# Side-chain replacements in a minibinder against a Dyadobacter transcriptional regulator

The target was a transcriptional regulator from Dyadobacter.

Target sequence: MERSITKIFNRILIDRRVRIWHVGTYLALVLLWDKNRQSSPFQVTRRMIMQMSRAKSPSTYHKHLKELEIFGYIKYLPSYHPKQGSKVWLVESKAN

Starting minibinder sequence: NPPDPGGFVAFLLEKLLKSARRRGLSRAVREILSLTRQFGELFAEDEELEDDDDDDDDDAERRRLRIRRRILRAFLRALAIARALRRRA

A model of the two together, with the target as the first chain:
């Protein structure tokens, strides 16, 4: 677990597309993943992400998660249900 | 002005802090507060570099990498504390 996170974060370190808000969002997701017994997918509520990111709007929250998916660090499935959160998978360091 | 520790990490550290205080774990409380300060400083330093730099500045790139390695190290420590607190739940 710790080795896998370290390997993925080493990729994030050198990725010039990654801005500091992506780093912070990713770290929050890892903490939530670890709290949820290191299982993927895990749910992330909009309230939780907005508080953690201090985003001013839901579109900023979705933008940051979508960007992390585009960069290859997570898989993200948005939820439109008012009481359910989005589903997130952390990308593992192992090859296929 | 006090450093902004990067809201989402600060939020999760606040939850750890509340748990440690509730249990009277003063050493853990002090460590969590130190990590919160470290994250704020490191996130602010990284943000300043991203605002100022030309893309090809090797010195800025080395500083950015150094800052992000420090963020990773602080994060791994926070994760260890989170796990220790959960084991006693």
């Amino acid at each position: 677990m710790e080795r896998s996170i370290t390997k993925i974060f080493n990729r994030i370190l050198i990725d010039r597309r990654v801005r500091i808000w992506h780093v912070g969002t990713y770290l929050a997701l890892v903490l939530l993943w670890d709290k949820n017994r290191q299982s993927s997918p895990f749910q992330v509520t909009r309230r939780m992400i907005m508080q953690m990111s201090r985003a001013k709007s839901p579109s900023t929250y979705h933008k940051h998660l979508k960007e992390l998916e585009i960069f290859g660090y997570i898989k993200y499935l948005p939820s439109y249900h008012p009481k359910q959160g989005s589903k997130v998978w952390l990308v593992e360091s192992k090859a296929n | 002005n006090p450093p902004d520790p990067g809201g989402f990490v600060a939020f999760l550290l606040e939850k750890l802090l509340k748990s440690a205080r509730r249990r009277g774990l003063s050493r853990a409380v002090r460590e969590i507060l130190s990590l919160t300060r470290q994250f704020g400083e490191l996130f602010a330093e990284d943000e300043e570099l991203e605002d100022d730099d030309d893309d090809d500045d090797d010195d800025a790139e080395r500083r950015r990498l150094r800052i992000r390695r420090r963020i990773l190290r602080a994060f791994l420590r926070a994760l260890a504390i989170a796990r220790a607190l959960r084991r006693r739940a």

All structures, and all effects of a change on binding, were computed rather than measured.

## 1. Candidate F43H/I71L

F43H/I71L was predicted to diminish binding relative to the template, meaning the best design so far, here the starting binder. In helix 2, F43 had rested against target I20 and G24, whereas histidine reached only I20. In helix 3, I71 had grazed target I20, V23 and L27, and leucine grazed I20 alone. Thinner coverage of this nonpolar patch may explain the loss.

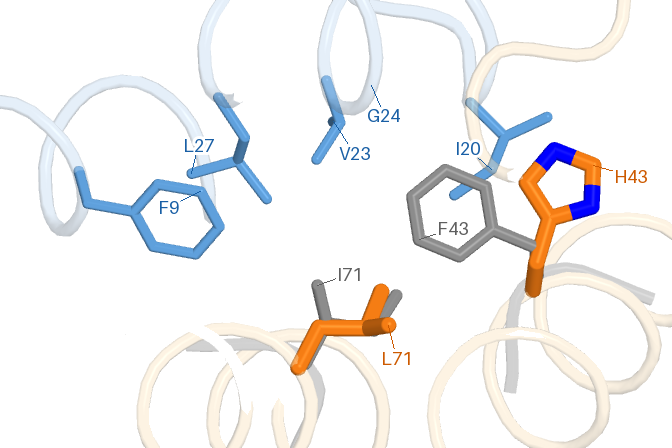
F43H/I71L near target I20, V23, G24 and L27, with old side chains gray, new ones orange and target residues blue. The close-ups each come from a single predicted structure, whose polar contacts are dashed; only those that persist from model to model count as bonds in the text.

## 2. Candidate G7A/R68L

G7A/R68L came out far behind in the prediction. G7 in helix 1 had lightly touched target M52 and R54, while R68 in helix 3 had lain against target L13 and hydrogen-bonded to the V18 backbone. A leucine side chain cannot donate that bond, but without a reliable pose for the candidate, the cause remained uncertain.

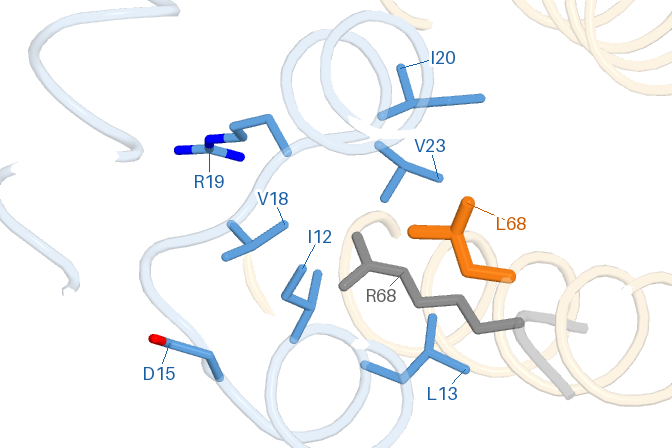
R68L beside target L13, V18 and V23.

## 3. Candidate R68E/R69K

The helix 3 pair R68E/R69K was expected to hurt binding greatly. No dependable pose emerged. R69 had only brushed target L13, and lysine preserved its charge, so suspicion fell mainly on E68, whose carboxylate would be a poor partner for the backbone carbonyl of target V18.

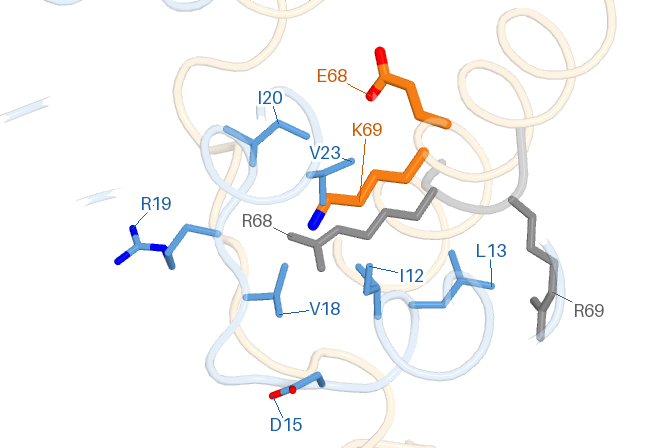
R68E/R69K laid onto the template's pose, near target L13 and V18.

## 4. Candidate R68L/L72F

R68L/L72F gave a much poorer predicted binder. L68 kept contact with target L13 but lost the bond to the V18 backbone. One helical turn along, phenylalanine extended position 72 from target F9 to I12, L13 and L27 as well. The pose shifted, bringing binder F39 onto target I20 while F43, D46 and E50 lost contacts with target G24, I20 and R19, respectively. These disruptions apparently outweighed the added nonpolar contact.

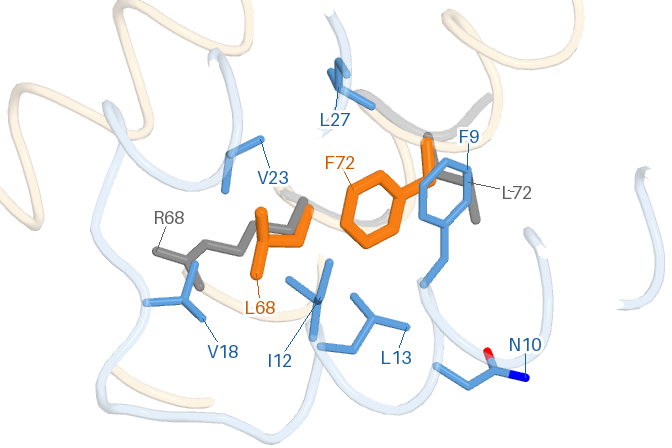
R68L/L72F among target F9, I12, L13, V18 and L27.

## 5. Candidate P3N/D55P

Two loop replacements, P3N/D55P, were predicted to boost binding, and the candidate became the template. Neither original residue had touched the target steadily. N3 now skimmed target W21, P55 skimmed target R16, and binder P5 settled against W21. Such light contacts suggested an indirect benefit, perhaps through loop shape, since proline restricts the backbone. Neither replacement could be credited alone.

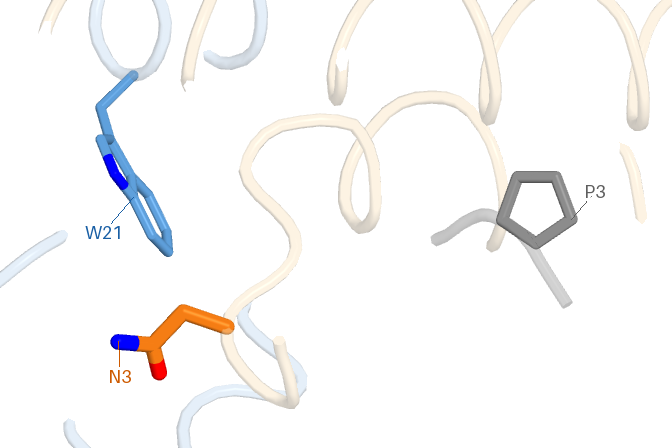
P3N beside target W21, with the old binder laid onto the new pose.

## 6. Candidate D58E/R68L

With D58E/R68L, the design fell behind the new template in the prediction. Position 58 in helix 3 made no lasting target contact with either acid. L68 retained contact with target L13 and V23 but gave up the V18 backbone bond. Binder R64 gained hydrogen bonds to the backbone of target I12 and D15, while P5, F8 and E50 lost contacts with target I20, T25 and R19, respectively. The exchange seemed unfavorable on this template.

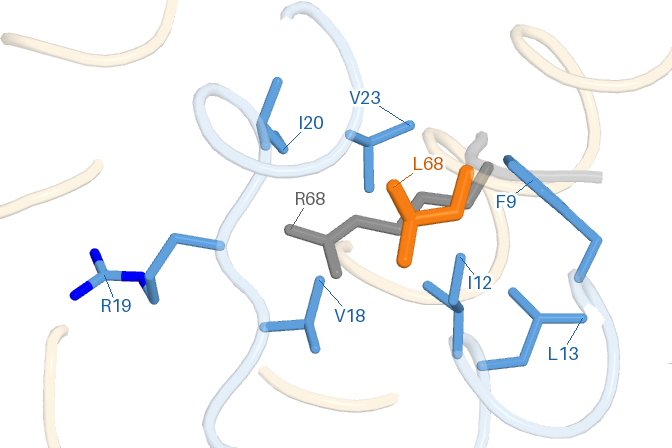
R68L alongside target L13, V18 and V23.

## 7. Candidate F43W/L72I

F43W/L72I was expected to hurt binding. Despite its larger ring system, W43 met the same target residues as F43, namely I20 and G24. I72 touched target L13 in addition to F9, and binder F75 also reached F9, while R64 lost a hydrogen bond to the target L13 backbone. These mixed changes did not clearly explain the decline.

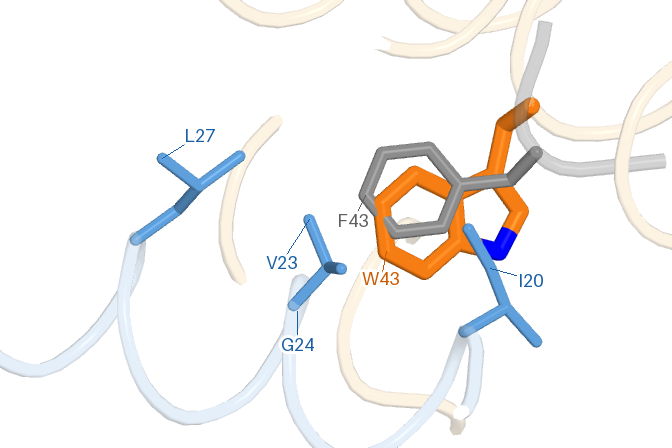
F43W near target I20, V23, G24 and L27.

## 8. Candidate E14D/F75Q

E14D/F75Q was predicted to diminish binding sharply. The candidate could not be placed with confidence. In the template, E14 in helix 1 formed a salt bridge with target R54, and F75 in helix 3 nestled against target L27, V30 and L31. Aspartate may have been too short for the bridge, and polar glutamine was probably ill suited to that aliphatic surface. Either could have contributed.

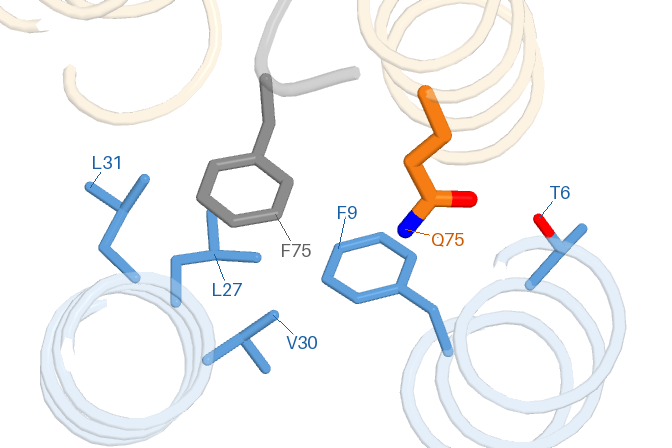
F75Q laid onto the template's pose, facing target L27, V30 and L31.

## 9. Candidate F8G/L72F

F8G/L72F came out ahead in the prediction and was carried forward with P3N/D55P as the template. F8 in helix 1 had contacted target W21, G24, T25, M52, S53 and Y61, whereas glycine kept only the backbone-to-backbone hydrogen bond with M52. Binder F11 and L12 also left target M52, and L65 left target I14.

Meanwhile, F72 spread from target F9 onto I12, L13 and L27, and binder F75 and L76 joined it around F9. This enlarged hydrophobic cluster may have helped, and removing the F8 ring may have let the binder seat differently. F72 had reached the same residues in candidate 4, so those contacts alone did not guarantee a gain.

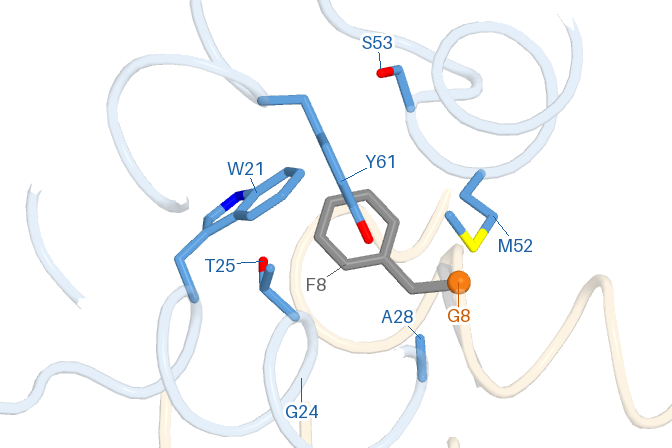
F8G with target W21, G24, T25, M52 and Y61.

## 10. Candidate E61R/L65R

E61R/L65R left predicted binding about the same, and the template was retained. At position 61 in helix 3, a salt bridge with target R16 gave way to two neighboring positive charges. R65 maintained leucine's contact with target L13, presumably through its aliphatic stem. Binder F72 traded target I12, L13 and L27 for I5 and T6, and F11 regained target M52. The E61 bridge appeared dispensable here.

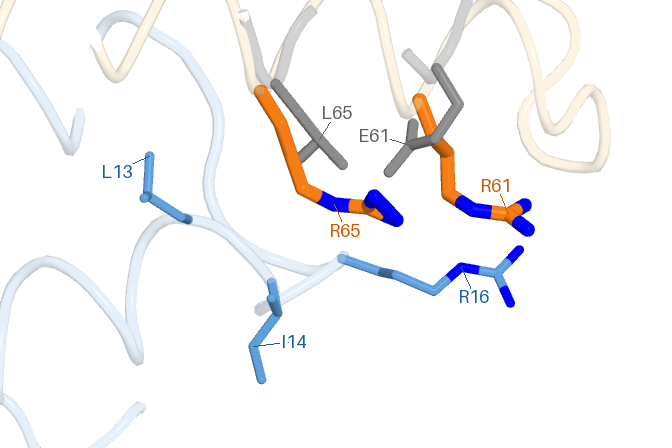
E61R/L65R next to target L13, I14 and R16.

## 11. Candidate I71S/R86Q

The prediction put I71S/R86Q far behind the template. It yielded no trustworthy pose. I71 had sat at the fringe of target I20, V23 and L27, and R86, near the end of helix 3, had formed a salt bridge with target D34. Neutral glutamine would forfeit that attraction, while serine might weaken the helix or its nonpolar packing. The two effects could not be separated.

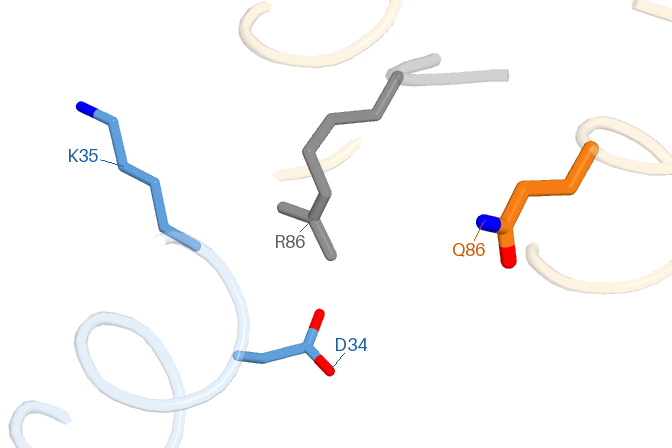
R86Q laid onto the template's pose, beside target D34 and K35.

## 12. Candidate D4G/R68L

D4G/R68L was expected neither to help nor to hurt, and was not adopted. Position 4, at the start of helix 1, stayed marginal, grazing target W21 and A55 instead of W21 and K56. L68 exchanged the bond to target V18 for nonpolar contact with L13 and V23. Binder P55 and R64 gained hydrogen bonds to target R16 and I12, respectively, while E47 left target I20. The V18 bond was thus not essential in this setting.

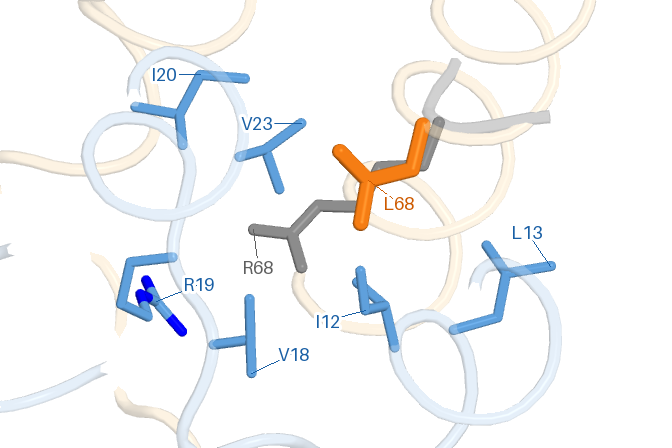
R68L near target L13, V18, I20 and V23.

## 13. Candidate L65R/R68L

L65R/R68L drew level in the prediction, leaving the template unchanged. L68 again lay against target L13 and V23 without the V18 bond, while R65 touched target L13 and I14 and hydrogen-bonded to the L13 backbone. Binder P55 bonded to target R16, and R64 to the backbone of target I12 and D15. These bonds may have compensated, although the same R64 bonds had not sufficed in candidate 6.

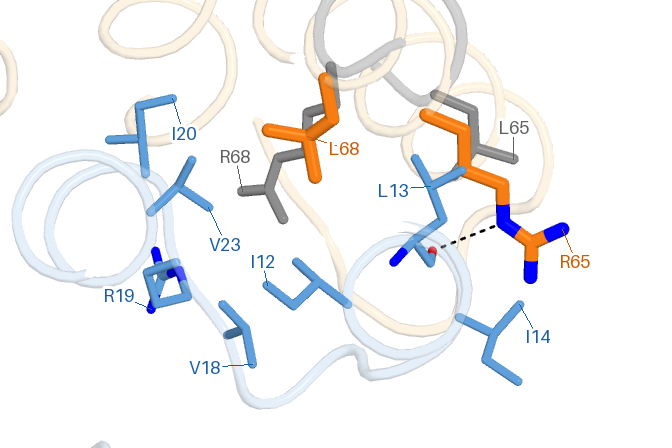
L65R/R68L with target L13, I14, V18 and V23.

## 14. Candidate E61R/L76W

Predicted binding was essentially unchanged by E61R/L76W, which was not carried forward. R61 again put a positive charge near target R16 in place of the salt bridge. In helix 3, W76 reached beyond target F9 to E2, I5 and T6. A gain and a loss may have cancelled, or both replacements may have mattered little.

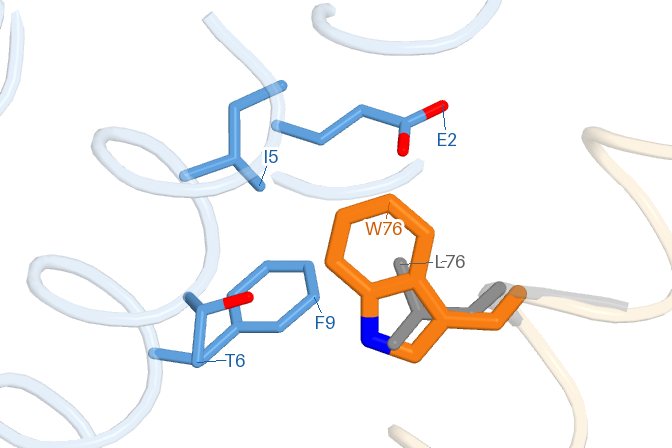
L76W against target E2, I5, T6 and F9.

## 15. Candidate F72Y/R83I

F72Y/R83I made a comparable predicted binder, and the template stood. Y72 kept target F9 and hydrogen-bonded to T6 but left I12, L13 and L27, while binder F75 and L76 lost F9. Further along helix 3, I83 gave up salt bridges with target E2 and D34 and made only faint contacts. Binder R86 gained a bond to the D34 backbone and L79 reached target V30, which, together with the tyrosine's bonds, may have offset the losses.

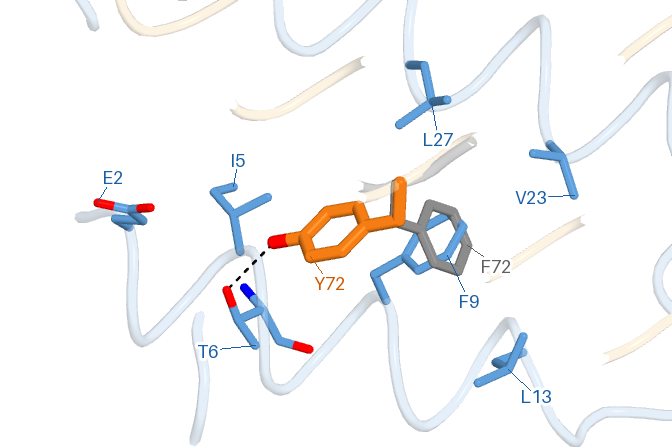
F72Y among target T6, F9, L13 and L27.

## 16. Candidate R68S/R86Y

R68S/R86Y was expected to hurt binding severely. The short S68 lost the bond to target V18 and only skirted F9, L13 and I20. Y86 leaned on target K35 instead of pairing with D34, and binder E47 and E50 lost their hold on target I20. Together with candidate 11, this suggested that the R86 salt bridge mattered, although R86 was never replaced alone.

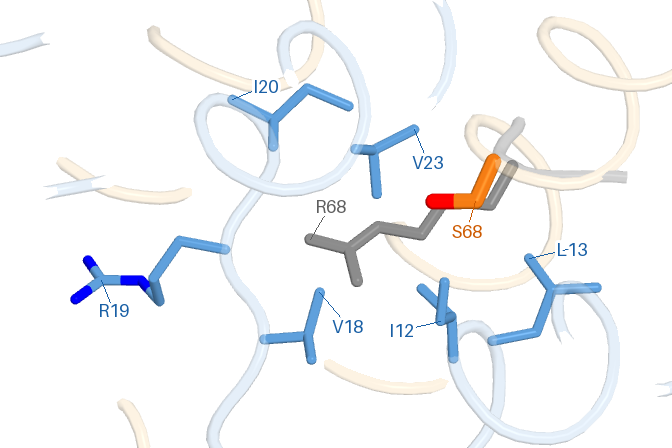
R68S beside target L13, V18 and I20.

## The best design and what the predictions favor

The best design was candidate 9, which carried P3N/F8G/D55P/L72F. It was a far better predicted binder than the starting design, and its interface was modelled with confidence.

Final sequence: NPNDPGGGVAFLLEKLLKSARRRGLSRAVREILSLTRQFGELFAEDEELEDDDDPDDDDAERRRLRIRRRIFRAFLRALAIARALRRRA

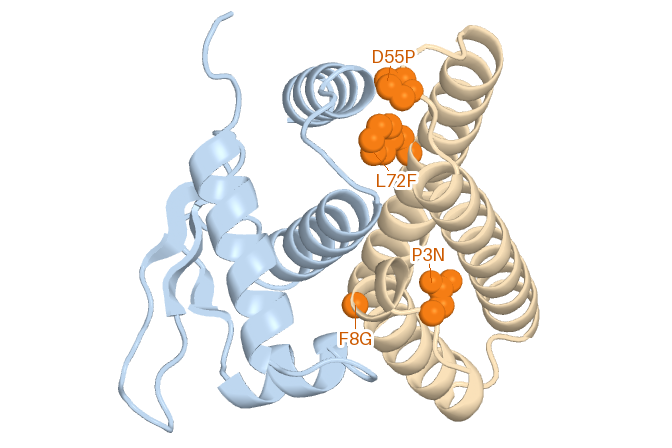
The final complex, with the target pale blue, the binder pale orange and the side chains that differ from the start as orange spheres.

The predictions favor a binder that covers the target's nonpolar helical surfaces. In helix 3, this means aromatic residues at 72 and 75, supported by a hydrophobic residue at 76, over target F9, I12, L13, L27, V30 and L31. In helix 2, phenylalanine at 43 covers target I20 and G24. Helix 1 contributes P5 at target W21 and the nonpolar V9, F11 and L12 around target A28, L31 and M48, while position 8 needs no side chain to bond with the target M52 backbone.

Around this core, the favored design pairs opposite charges: binder E14 with target R54, E50 with target R19, and R86 with target D34. The bridges from E61 and R83 appeared more negotiable. Arginine is the safest choice at 68, where leucine was tolerated only on the final template.

Because replacements came in pairs, these preferences remain inferences. With that limit, the predictions argue against polar residues at 71 and 75, loss of the positive charge at 86, glutamate or serine at 68, a shorter acid at 14, and histidine or tryptophan at 43.